# A helical minibinder on an amino-acid acetyltransferase

The binder covers a patch of β-strands and neighbouring loops on an amino-acid acetyltransferase from Planctomycetota, a surface that mixes nonpolar side chains with charges of both signs. All structures and binding changes here are computed by a model, not measured.

Target sequence: MPAGIQIRQATPSDAATIHALMRPYVMQRLLLARTEAEVIELTRHGFVAFLMDGEREGRLVGFSAVEIYSPKLAELQCLAVHHEYQGTGVGRALVRQCVERAKNLNVMEVMAISSSEKFLQGCGFEFSLPDQKKALFCQLRPRPKE

Starting binder, 70 residues: RRFEDFDFDLDNDDDVQRVIKEFRRLLREGNHEDLQALAEKVLDKNASSPLAQFIAAVARYFGDDYDDLF

The two are predicted to dock like this:
């Protein structure tokens, strides 16, 4: 991750900026459109990347969320990185933070619905079935036996 | 052809978004029985659809021995 960028938990006050970060992805149909209320809810289980210093100190440059459905499954959602910071490791750091949260909550697997399969495979995600290319899973603990 | 309360087309972007929202709703509610029903309907509509295969994989994941351990 670039120097001068840190990650923190998102807060509801970040919602307008997160919505703006997501807009190019929504326009390209890479992310679902969300209402302002839905974005506020996403902040409750999401993380932002922000600039630590310089002229634009405090500016948000990335967001991702991880929704916990049960002890078996969480979903990585809404990964968005400002275009000036794409390809710099910000997205990978956000995914790592989301996966660590799910791991700390003892969740068995994290999945993602993504058209960016190669990127997520680099983050430890794998396809769950042969010939299936849209669902990626990151197993966080061994599947139970007996 | 049909998903419970509405007909849908997995080649239609708006229908895909509605299916994904329904999928997430069922996961949030822990309603794995209806998740299996959704999987069956999307596979019936187009078994070759990557979305249909994804939903079916998740439904199978909750429908097996894993539930007995958690």
């Amino acid at each position: 991750m670039p120097a001068g960028i840190q990650i923190r938990q998102a807060t509801p006050s970040d919602a307008a900026t997160i919505h703006a970060l997501m807009r190019p992805y929504v326009m390209q149909r890479l992310l679902l459109a969300r209402t302002e209320a839905e974005v506020i809810e996403l902040t409750r289980h999401g993380f932002v990347a922000f600039l630590m210093d310089g002229e634009r100190e405090g500016r948000l440059v990335g967001f991702s969320a991880v929704e916990i459905y049960s002890p078996k499954l969480a979903e990585l959602q809404c990964l968005a990185v400002h275009h000036e910071y794409q390809g710099t490791g910000v997205g990978r750091a956000l995914v790592r933070q989301c996966v660590e949260r799910a791991k700390n909550l003892n969740v068995m697997e994290v999945m993602a619905i993504s058209s960016s399969e190669k990127f997520l495979q680099g983050c430890g995600f794998e396809f769950s079935l042969p010939d299936q290319k849209k669902a990626l899973f990151c197993q966080l603990r061994p599947r139970p036996k007996e | 052809r049909r998903f419970e309360d509405f007909d849908f087309d997995l080649d239609n972007d708006d229908d895909v978004q509605r299916v994904i929202k329904e999928f997430r709703r069922l996961l949030r509610e822990g309603n794995h029985e209806d998740l299996q029903a959704l999987a069956e309907k999307v596979l019936d509509k187009n078994a070759s659809s990557p979305l249909a295969q994804f939903i079916a994989a998740v439904a199978r994941y909750f429908g097996d021995d894993y539930d007995d351990l958690f």

The binder meets this surface with helices 1, 3 and 4. Each trial makes several swaps in the current lead, initially the starting binder, and is compared with it.

## Trial 1. R24L and Y61N

Binder Arg24, in helix 1, forms a salt bridge with target Glu75 near the like-charged Arg34. Binder Tyr61, in helix 3, hydrogen-bonds to target Lys72 and rests against Leu73 and Glu109.

Together, R24L and Y61N bring a predicted loss of affinity. The model finds no reliable placement for the variant. Losing a charge pair and an aromatic ring at once may be the cause.

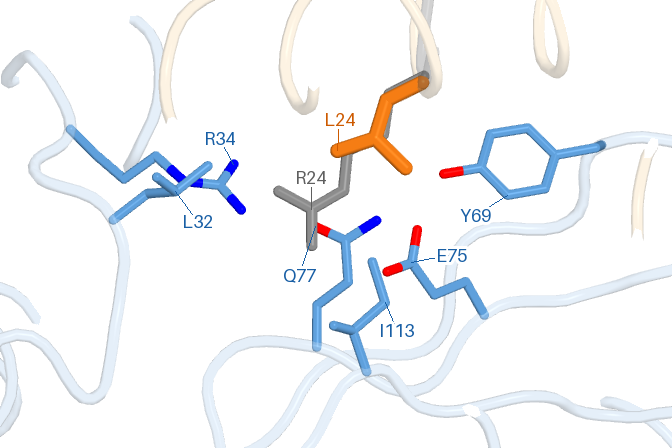
R24L, overlaid on the earlier pose near target Arg34 and Glu75, with the old side chain gray, the new one orange and target residues blue. Dashes in these pictures mark polar contacts in a single prediction; some don't hold up in repeat predictions, and the text doesn't count them.

## Trial 2. R24Q and Q53D

Binder Arg24 pairs with target Glu75, while Gln53, in helix 3, only grazes target Asp131 and Gln132.

The variant's predicted affinity stays about level with the current lead. Gln24 hydrogen-bonds to target Glu75, and Asp53 brushes Gln132. A neutral donor can apparently stand in for the arginine, perhaps helped by new hydrogen bonds from binder Gln17 and Lys21 to the target's Ala33 backbone. Neither swap is kept.

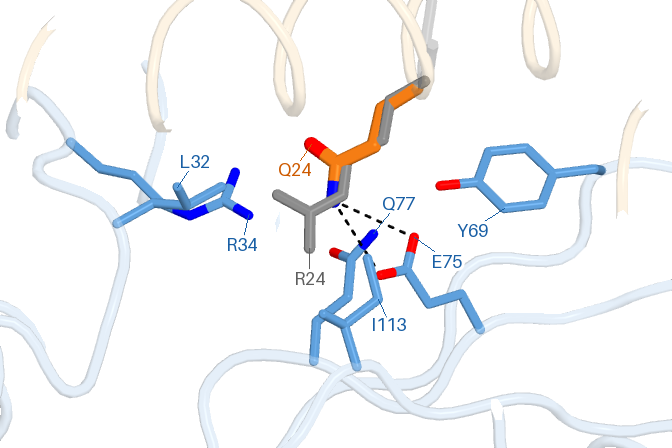
R24Q beside target Arg34, Tyr69 and Glu75.

## Trial 3. F23M and L69K

Binder Phe23, in helix 1, lies against target Met111, and Leu69, in helix 4, against target Pro144.

Binding under these swaps is predicted to be preserved. Met23 scarcely reaches target Met111 and Lys69 has no stable partner, while binder Tyr61 gains contacts with target Glu109 and Phe137. Either the lost packing matters little or the gains offset it. The lead is unchanged.

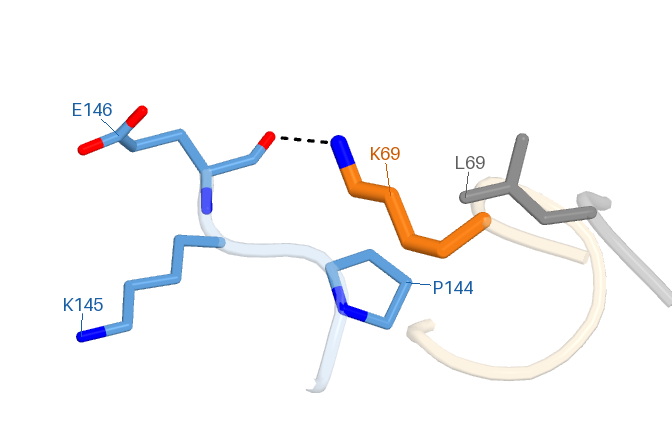
L69K near target Pro144, Lys145 and Glu146.

## Trial 4. A57Y, Y61D and L69K

Binder Ala57, in helix 3, touches target Leu129. Binder Tyr61 engages target Lys72, Leu73 and Glu109, and Leu69 meets target Pro144.

With these swaps, modelled affinity will probably stay put. The binder shifts, Tyr57 skims target Glu109 and Ser128, and neither Asp61 nor Lys69 holds a contact. The contacts do not explain why so much loss is tolerated. None of the swaps is kept.

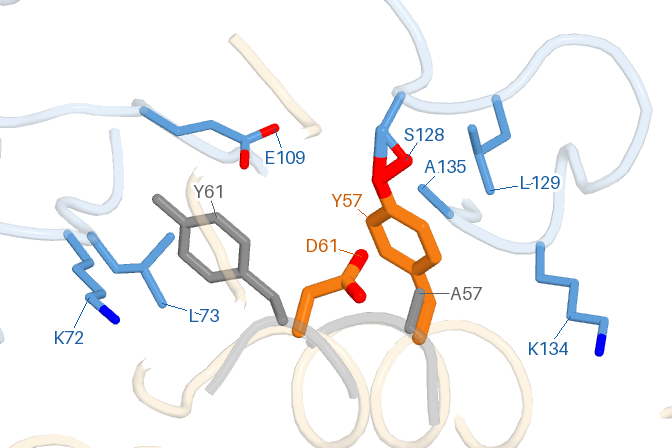
Y61D and A57Y near target Lys72, Glu109 and Leu129.

## Trial 5. R24E and R28N

Binder Arg24 and Arg28, a turn apart on helix 1, form salt bridges with target Glu75 and Glu67 respectively. Arg28 also leans on target Tyr69.

Predicted binding, given these swaps, drops sharply, and no dependable pose emerges. Both bridges are forfeited, and in the earlier pose Glu24 would face target Glu75. These acidic strand residues probably disfavor a helix that offers negative charge in place of positive.

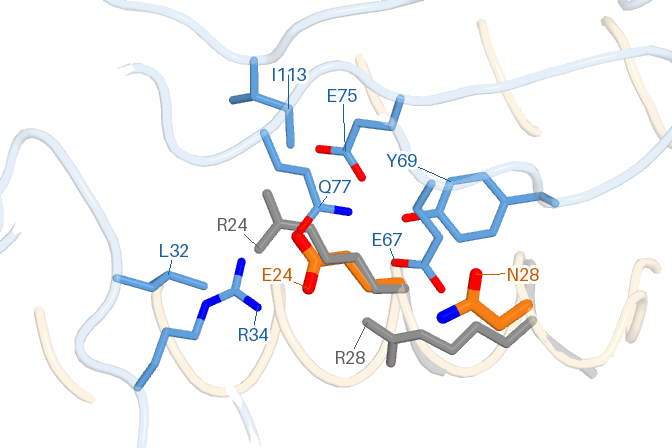
R24E and R28N, overlaid on the earlier pose near target Glu67, Tyr69 and Glu75.

## Trial 6. Q17E and F62P

Binder Gln17, in helix 1, rests on target Leu32. Binder Phe62, ending helix 3, contacts target Lys72 and Leu73.

After these swaps, the binder is expected to roughly match the current lead. The pose shifts. Binder Glu17 and Asp14 form salt bridges with target Arg29 as Asp13 loses its own, and Pro62 only skims target Lys72. Gains and losses may cancel, and the lead stands.

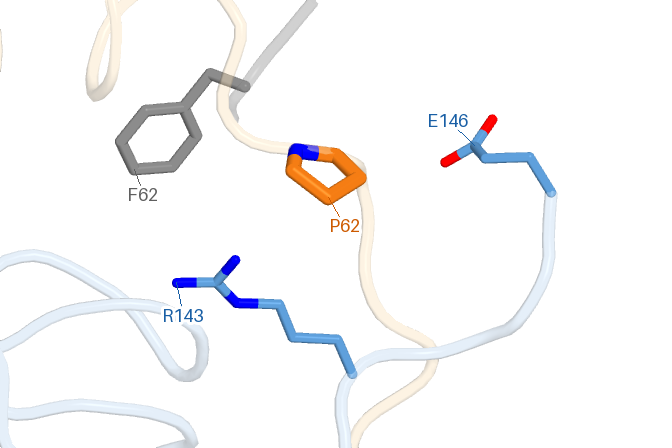
F62P near target Arg143 and Glu146, with the old binder overlaid on the new pose.

## Trial 7. R2G, F54L and Y61W

Binder Arg2 has no stable partner. In helix 3, Phe54 covers target Met111, Ile113 and Ala135, while Tyr61 engages target Lys72, Leu73 and Glu109.

The result is a predicted gain in affinity, and this variant becomes the current lead. Gly2 stays free, Leu54 contacts target Ile113, and Trp61 lies against target Glu109 and Pro130, giving up the hydrogen bonds to Lys72. A broad indole may suit the proline surface, though no swap can be credited alone.

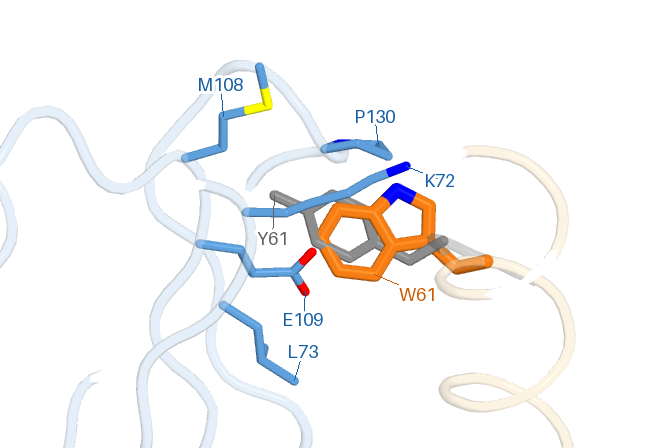
Y61W among target Lys72, Glu109 and Pro130.

## Trial 8. Q17F and L54W

Binder Gln17 touches target Leu32, and Leu54 touches target Ile113.

This variant's predicted affinity sinks below the current lead. Yet contacts grow: Phe17 meets target Arg29 and Leu32, and Trp54 spans target Met111, Ile113 and Ala135. The added packing does not account for the loss, although either ring might be too bulky for its site.

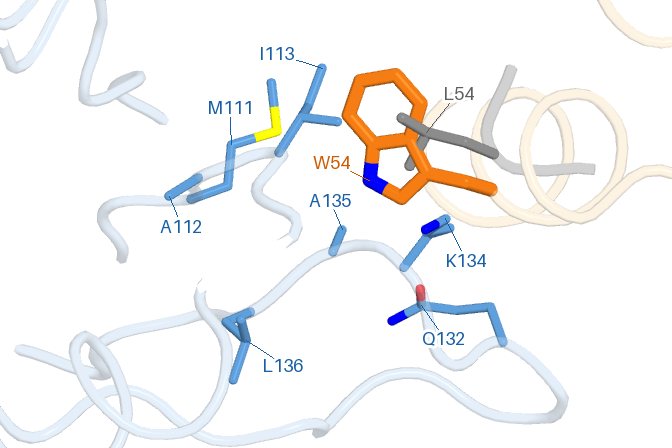
L54W near target Met111, Ile113 and Ala135.

## Trial 9. F3W and Q17E

Binder Phe3, in the N-terminal loop, makes no lasting target contact. Binder Gln17 lies on target Leu32.

Binding under these swaps is predicted to improve, and both are carried forward. Trp3 remains unengaged. Glu17 keeps the contact with target Leu32 and, along with binder Asp14, forms a salt bridge to target Arg29. Charge pairing is the likelier explanation, as in the gains of trial 6, but Q17E is not tested alone.

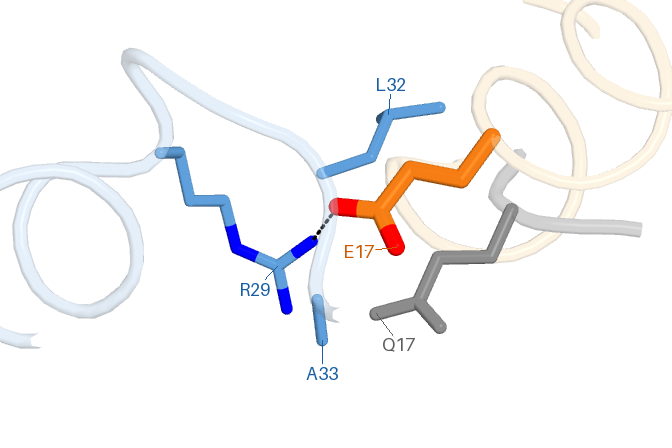
Q17E beside target Arg29, Leu32 and Ala33.

## Trial 10. K21R, F23R, G30H and N46D

In helix 1, binder Lys21 contacts target Leu32 and Phe23 contacts target Met111. The binder's loop residues Gly30 and Asn46 have no stable partners.

With these swaps, affinity is expected to increase, and all pass into the current lead. Arg21 adds a hydrogen bond to the target's Ala33 backbone, Arg23 pairs with target Glu75, and His30 hydrogen-bonds to the target's Tyr69 backbone. Asp46 stays free. The new polar links plausibly outweigh the Met111 packing, whose weakening was already tolerated in trial 3.

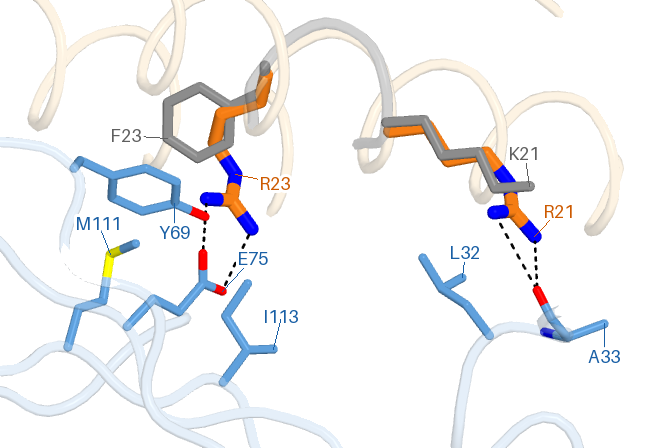
F23R and K21R near target Leu32, Ala33, Glu75 and Met111.

## Trial 11. L27F, L51F and F62Y

Binder Leu27, in helix 1, rests on target Tyr69 and Leu73, and Leu51, in helix 3, grazes target Lys134. Binder Phe62 is by now surrounded by target Lys72, Leu73, Met108, Glu109, Leu129 and Phe137.

Modelled binding, given these swaps, drops steeply, leaving no trustworthy pose. Every swap adds bulk, so crowding is plausible, as is a cost for burying the hydroxyl of Tyr62.

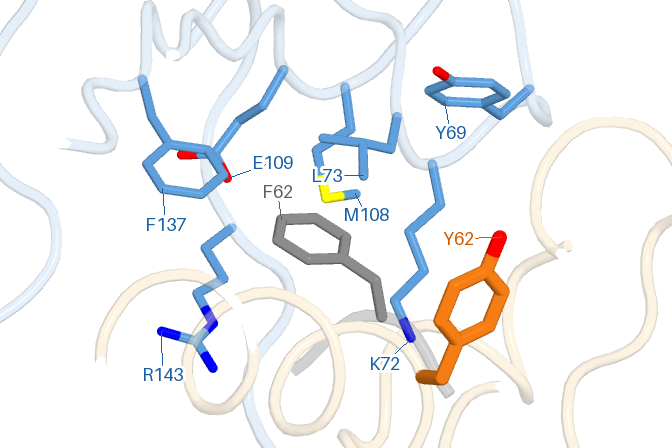
F62Y among target Lys72, Leu73, Met108 and Phe137.

## Trial 12. F62M and D64E

Binder Phe62 fills the largely nonpolar pocket around target Leu73, Met108, Leu129 and Phe137. Binder Asp64, in helix 4, only brushes target Lys72.

After these swaps, the binder shows a large predicted loss relative to the current lead. Glu64 behaves like the aspartate, but Met62 retains only target Lys72 and Leu73. A flexible chain probably fills the pocket less well than a flat ring. Proline was tolerated here in trial 6, but Phe62 then had a much smaller footprint.

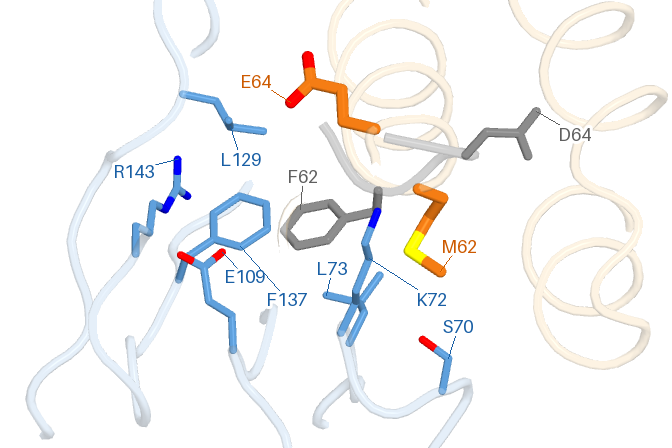
F62M and D64E near target Lys72, Leu73 and Phe137.

## Trial 13. R1S and F62M

Binder Arg1 has no steady hold on the target, while Phe62 occupies the pocket.

The pair brings a large predicted loss of affinity. Ser1 is free, Met62 touches only target Leu73, and binder Trp61 leaves target Pro130. With a different companion swap and a similar outcome, F62M is the likely cause.

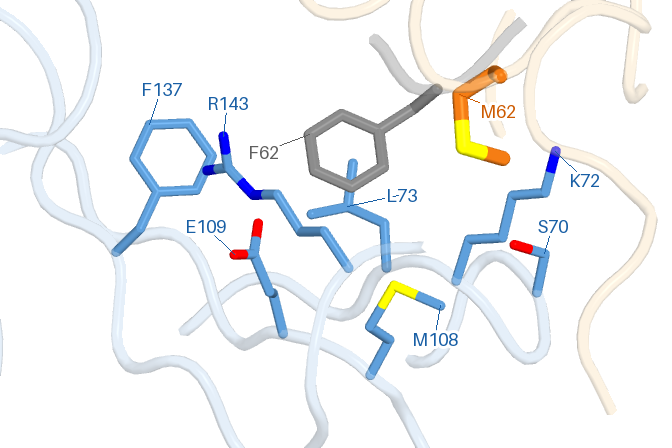
F62M near target Leu73, Met108 and Phe137.

## Trial 14. R23I, L51A, D65T and F70R

Binder Arg23 pairs with target Glu75. Binder Leu51 and Asp65 graze target Lys134 and Lys72 respectively, and the terminal Phe70 lies against target Pro71, Lys72, Met108 and Arg141.

The variant's predicted affinity falls far below the current lead. The pose shifts, and none of the new side chains holds a contact. Losing the salt bridge and the terminal ring probably matters most, though their shares cannot be separated.

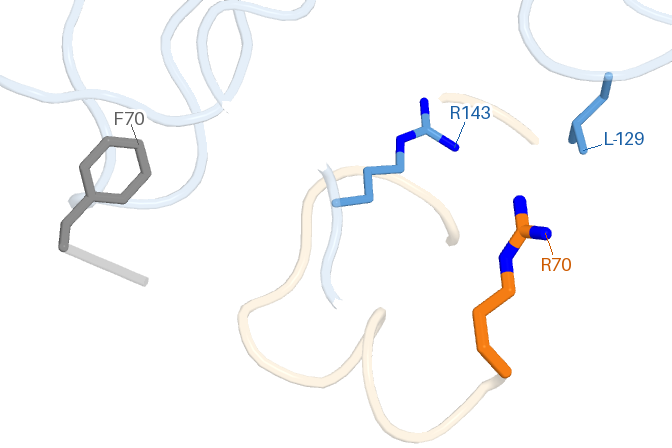
F70R near target Leu129 and Arg143, with the old binder overlaid on the new pose.

## Trial 15. R1S and E22V

Neither binder Arg1 nor Glu22, in helix 1, has a stable target partner.

Binding under these swaps is predicted to improve, making this the current lead. Neither new residue engages the target, and binder Phe70 loses touch with target Met108, so the contacts do not explain the gain.

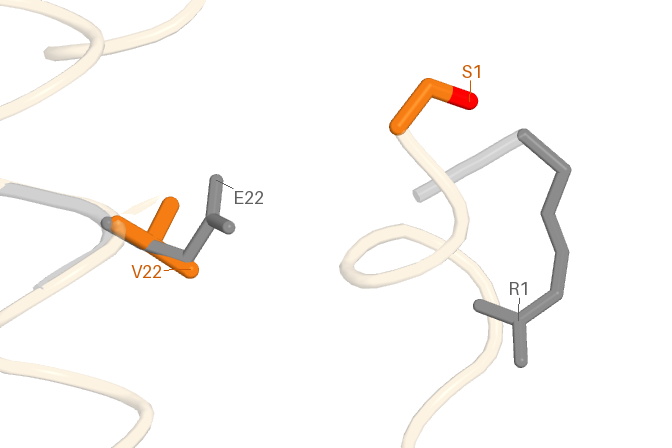
R1S and E22V, with the old binder overlaid on the new pose and no target residue close enough to draw.

## Trial 16. R25Q and F62M

Binder Arg25, in helix 1, makes no lasting target contact, and Phe62 still sits in the pocket.

With these swaps, affinity is expected to decrease greatly. Gln25 is unengaged, Met62 keeps only target Lys72 and Leu73, and binder Trp61 again leaves target Pro130. The recurring loss suggests that the phenyl ring both fills the pocket and helps position its neighbour.

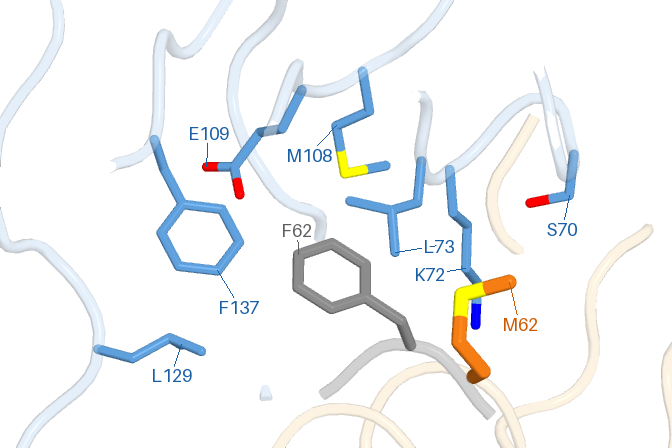
F62M among target Lys72, Leu73, Leu129 and Phe137.

## Trial 17. E17L, R21M, R28H and D64R

Binder Glu17 and Arg28 form salt bridges with target Arg29 and Glu67 respectively. Binder Arg21 hydrogen-bonds to the target's Ala33 backbone, and Asp64 brushes target Lys72.

Predicted binding, given these swaps, drops sharply, and the model cannot settle on a pose. Helix 1 probably loses its polar anchors, and Arg64 could also repel target Lys72.

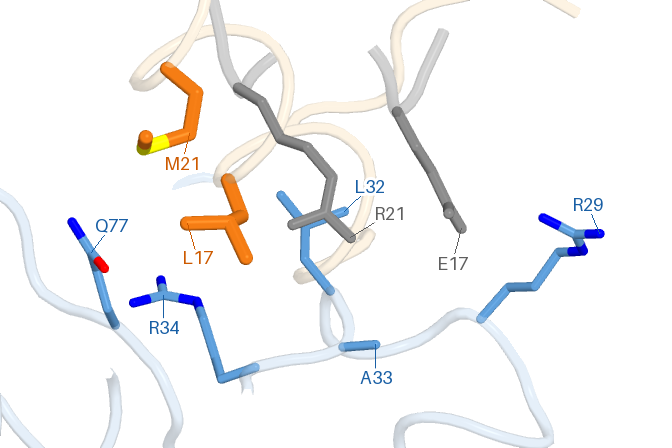
R21M and E17L, overlaid on the earlier pose near target Arg29, Leu32 and Ala33.

## What the target asks of a binder

The best design comes from trial 15 and carries R1S, R2G, F3W, Q17E, K21R, E22V, F23R, G30H, N46D, F54L and Y61W. Its complex is modelled with confidence, and its predicted binding is far better than the starting binder's.

Final sequence: SGWEDFDFDLDNDDDVERVIRVRRRLLREHNHEDLQALAEKVLDKDASSPLAQLIAAVARWFGDDYDDLF

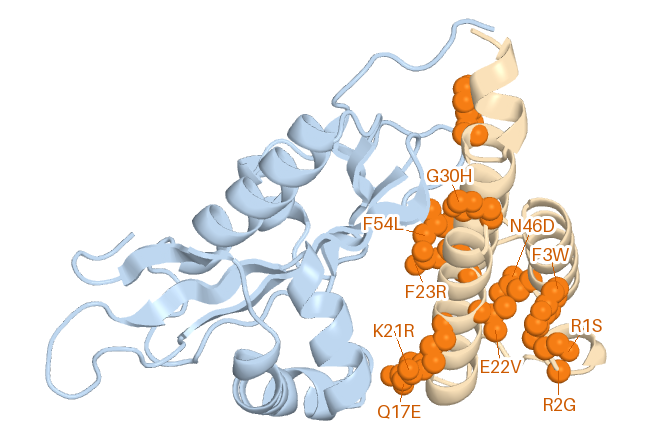
The final complex, with the target pale blue, the binder pale orange and side chains that differ from the start as orange spheres.

Along helix 1, the predictions favor matched charges: acids at binder positions 14 and 17 for target Arg29, and arginines at 23, 24 and 28 for target Glu75 and Glu67, though glutamine is tolerated at 24 in the starting design. Binder Arg21 and His30 add hydrogen bonds to the target backbone, while Ile20 and Leu27 cover target Leu32 and Tyr69 respectively.

Along helix 3, they favor nonpolar side chains that fit: leucine at 54 against target Ile113, tryptophan at 61 against target Pro130 and, best supported of all, phenylalanine at 62 in the pocket lined by target Leu73, Met108, Leu129 and Phe137. Binder Tyr66 and Leu69 extend the interface to target Pro144.

The predictions argue against methionine at 62 and against stripping several charge pairs from helix 1. Larger rings at 17, 27, 51, 54 and 62 also warrant caution, although each was tried only alongside other swaps.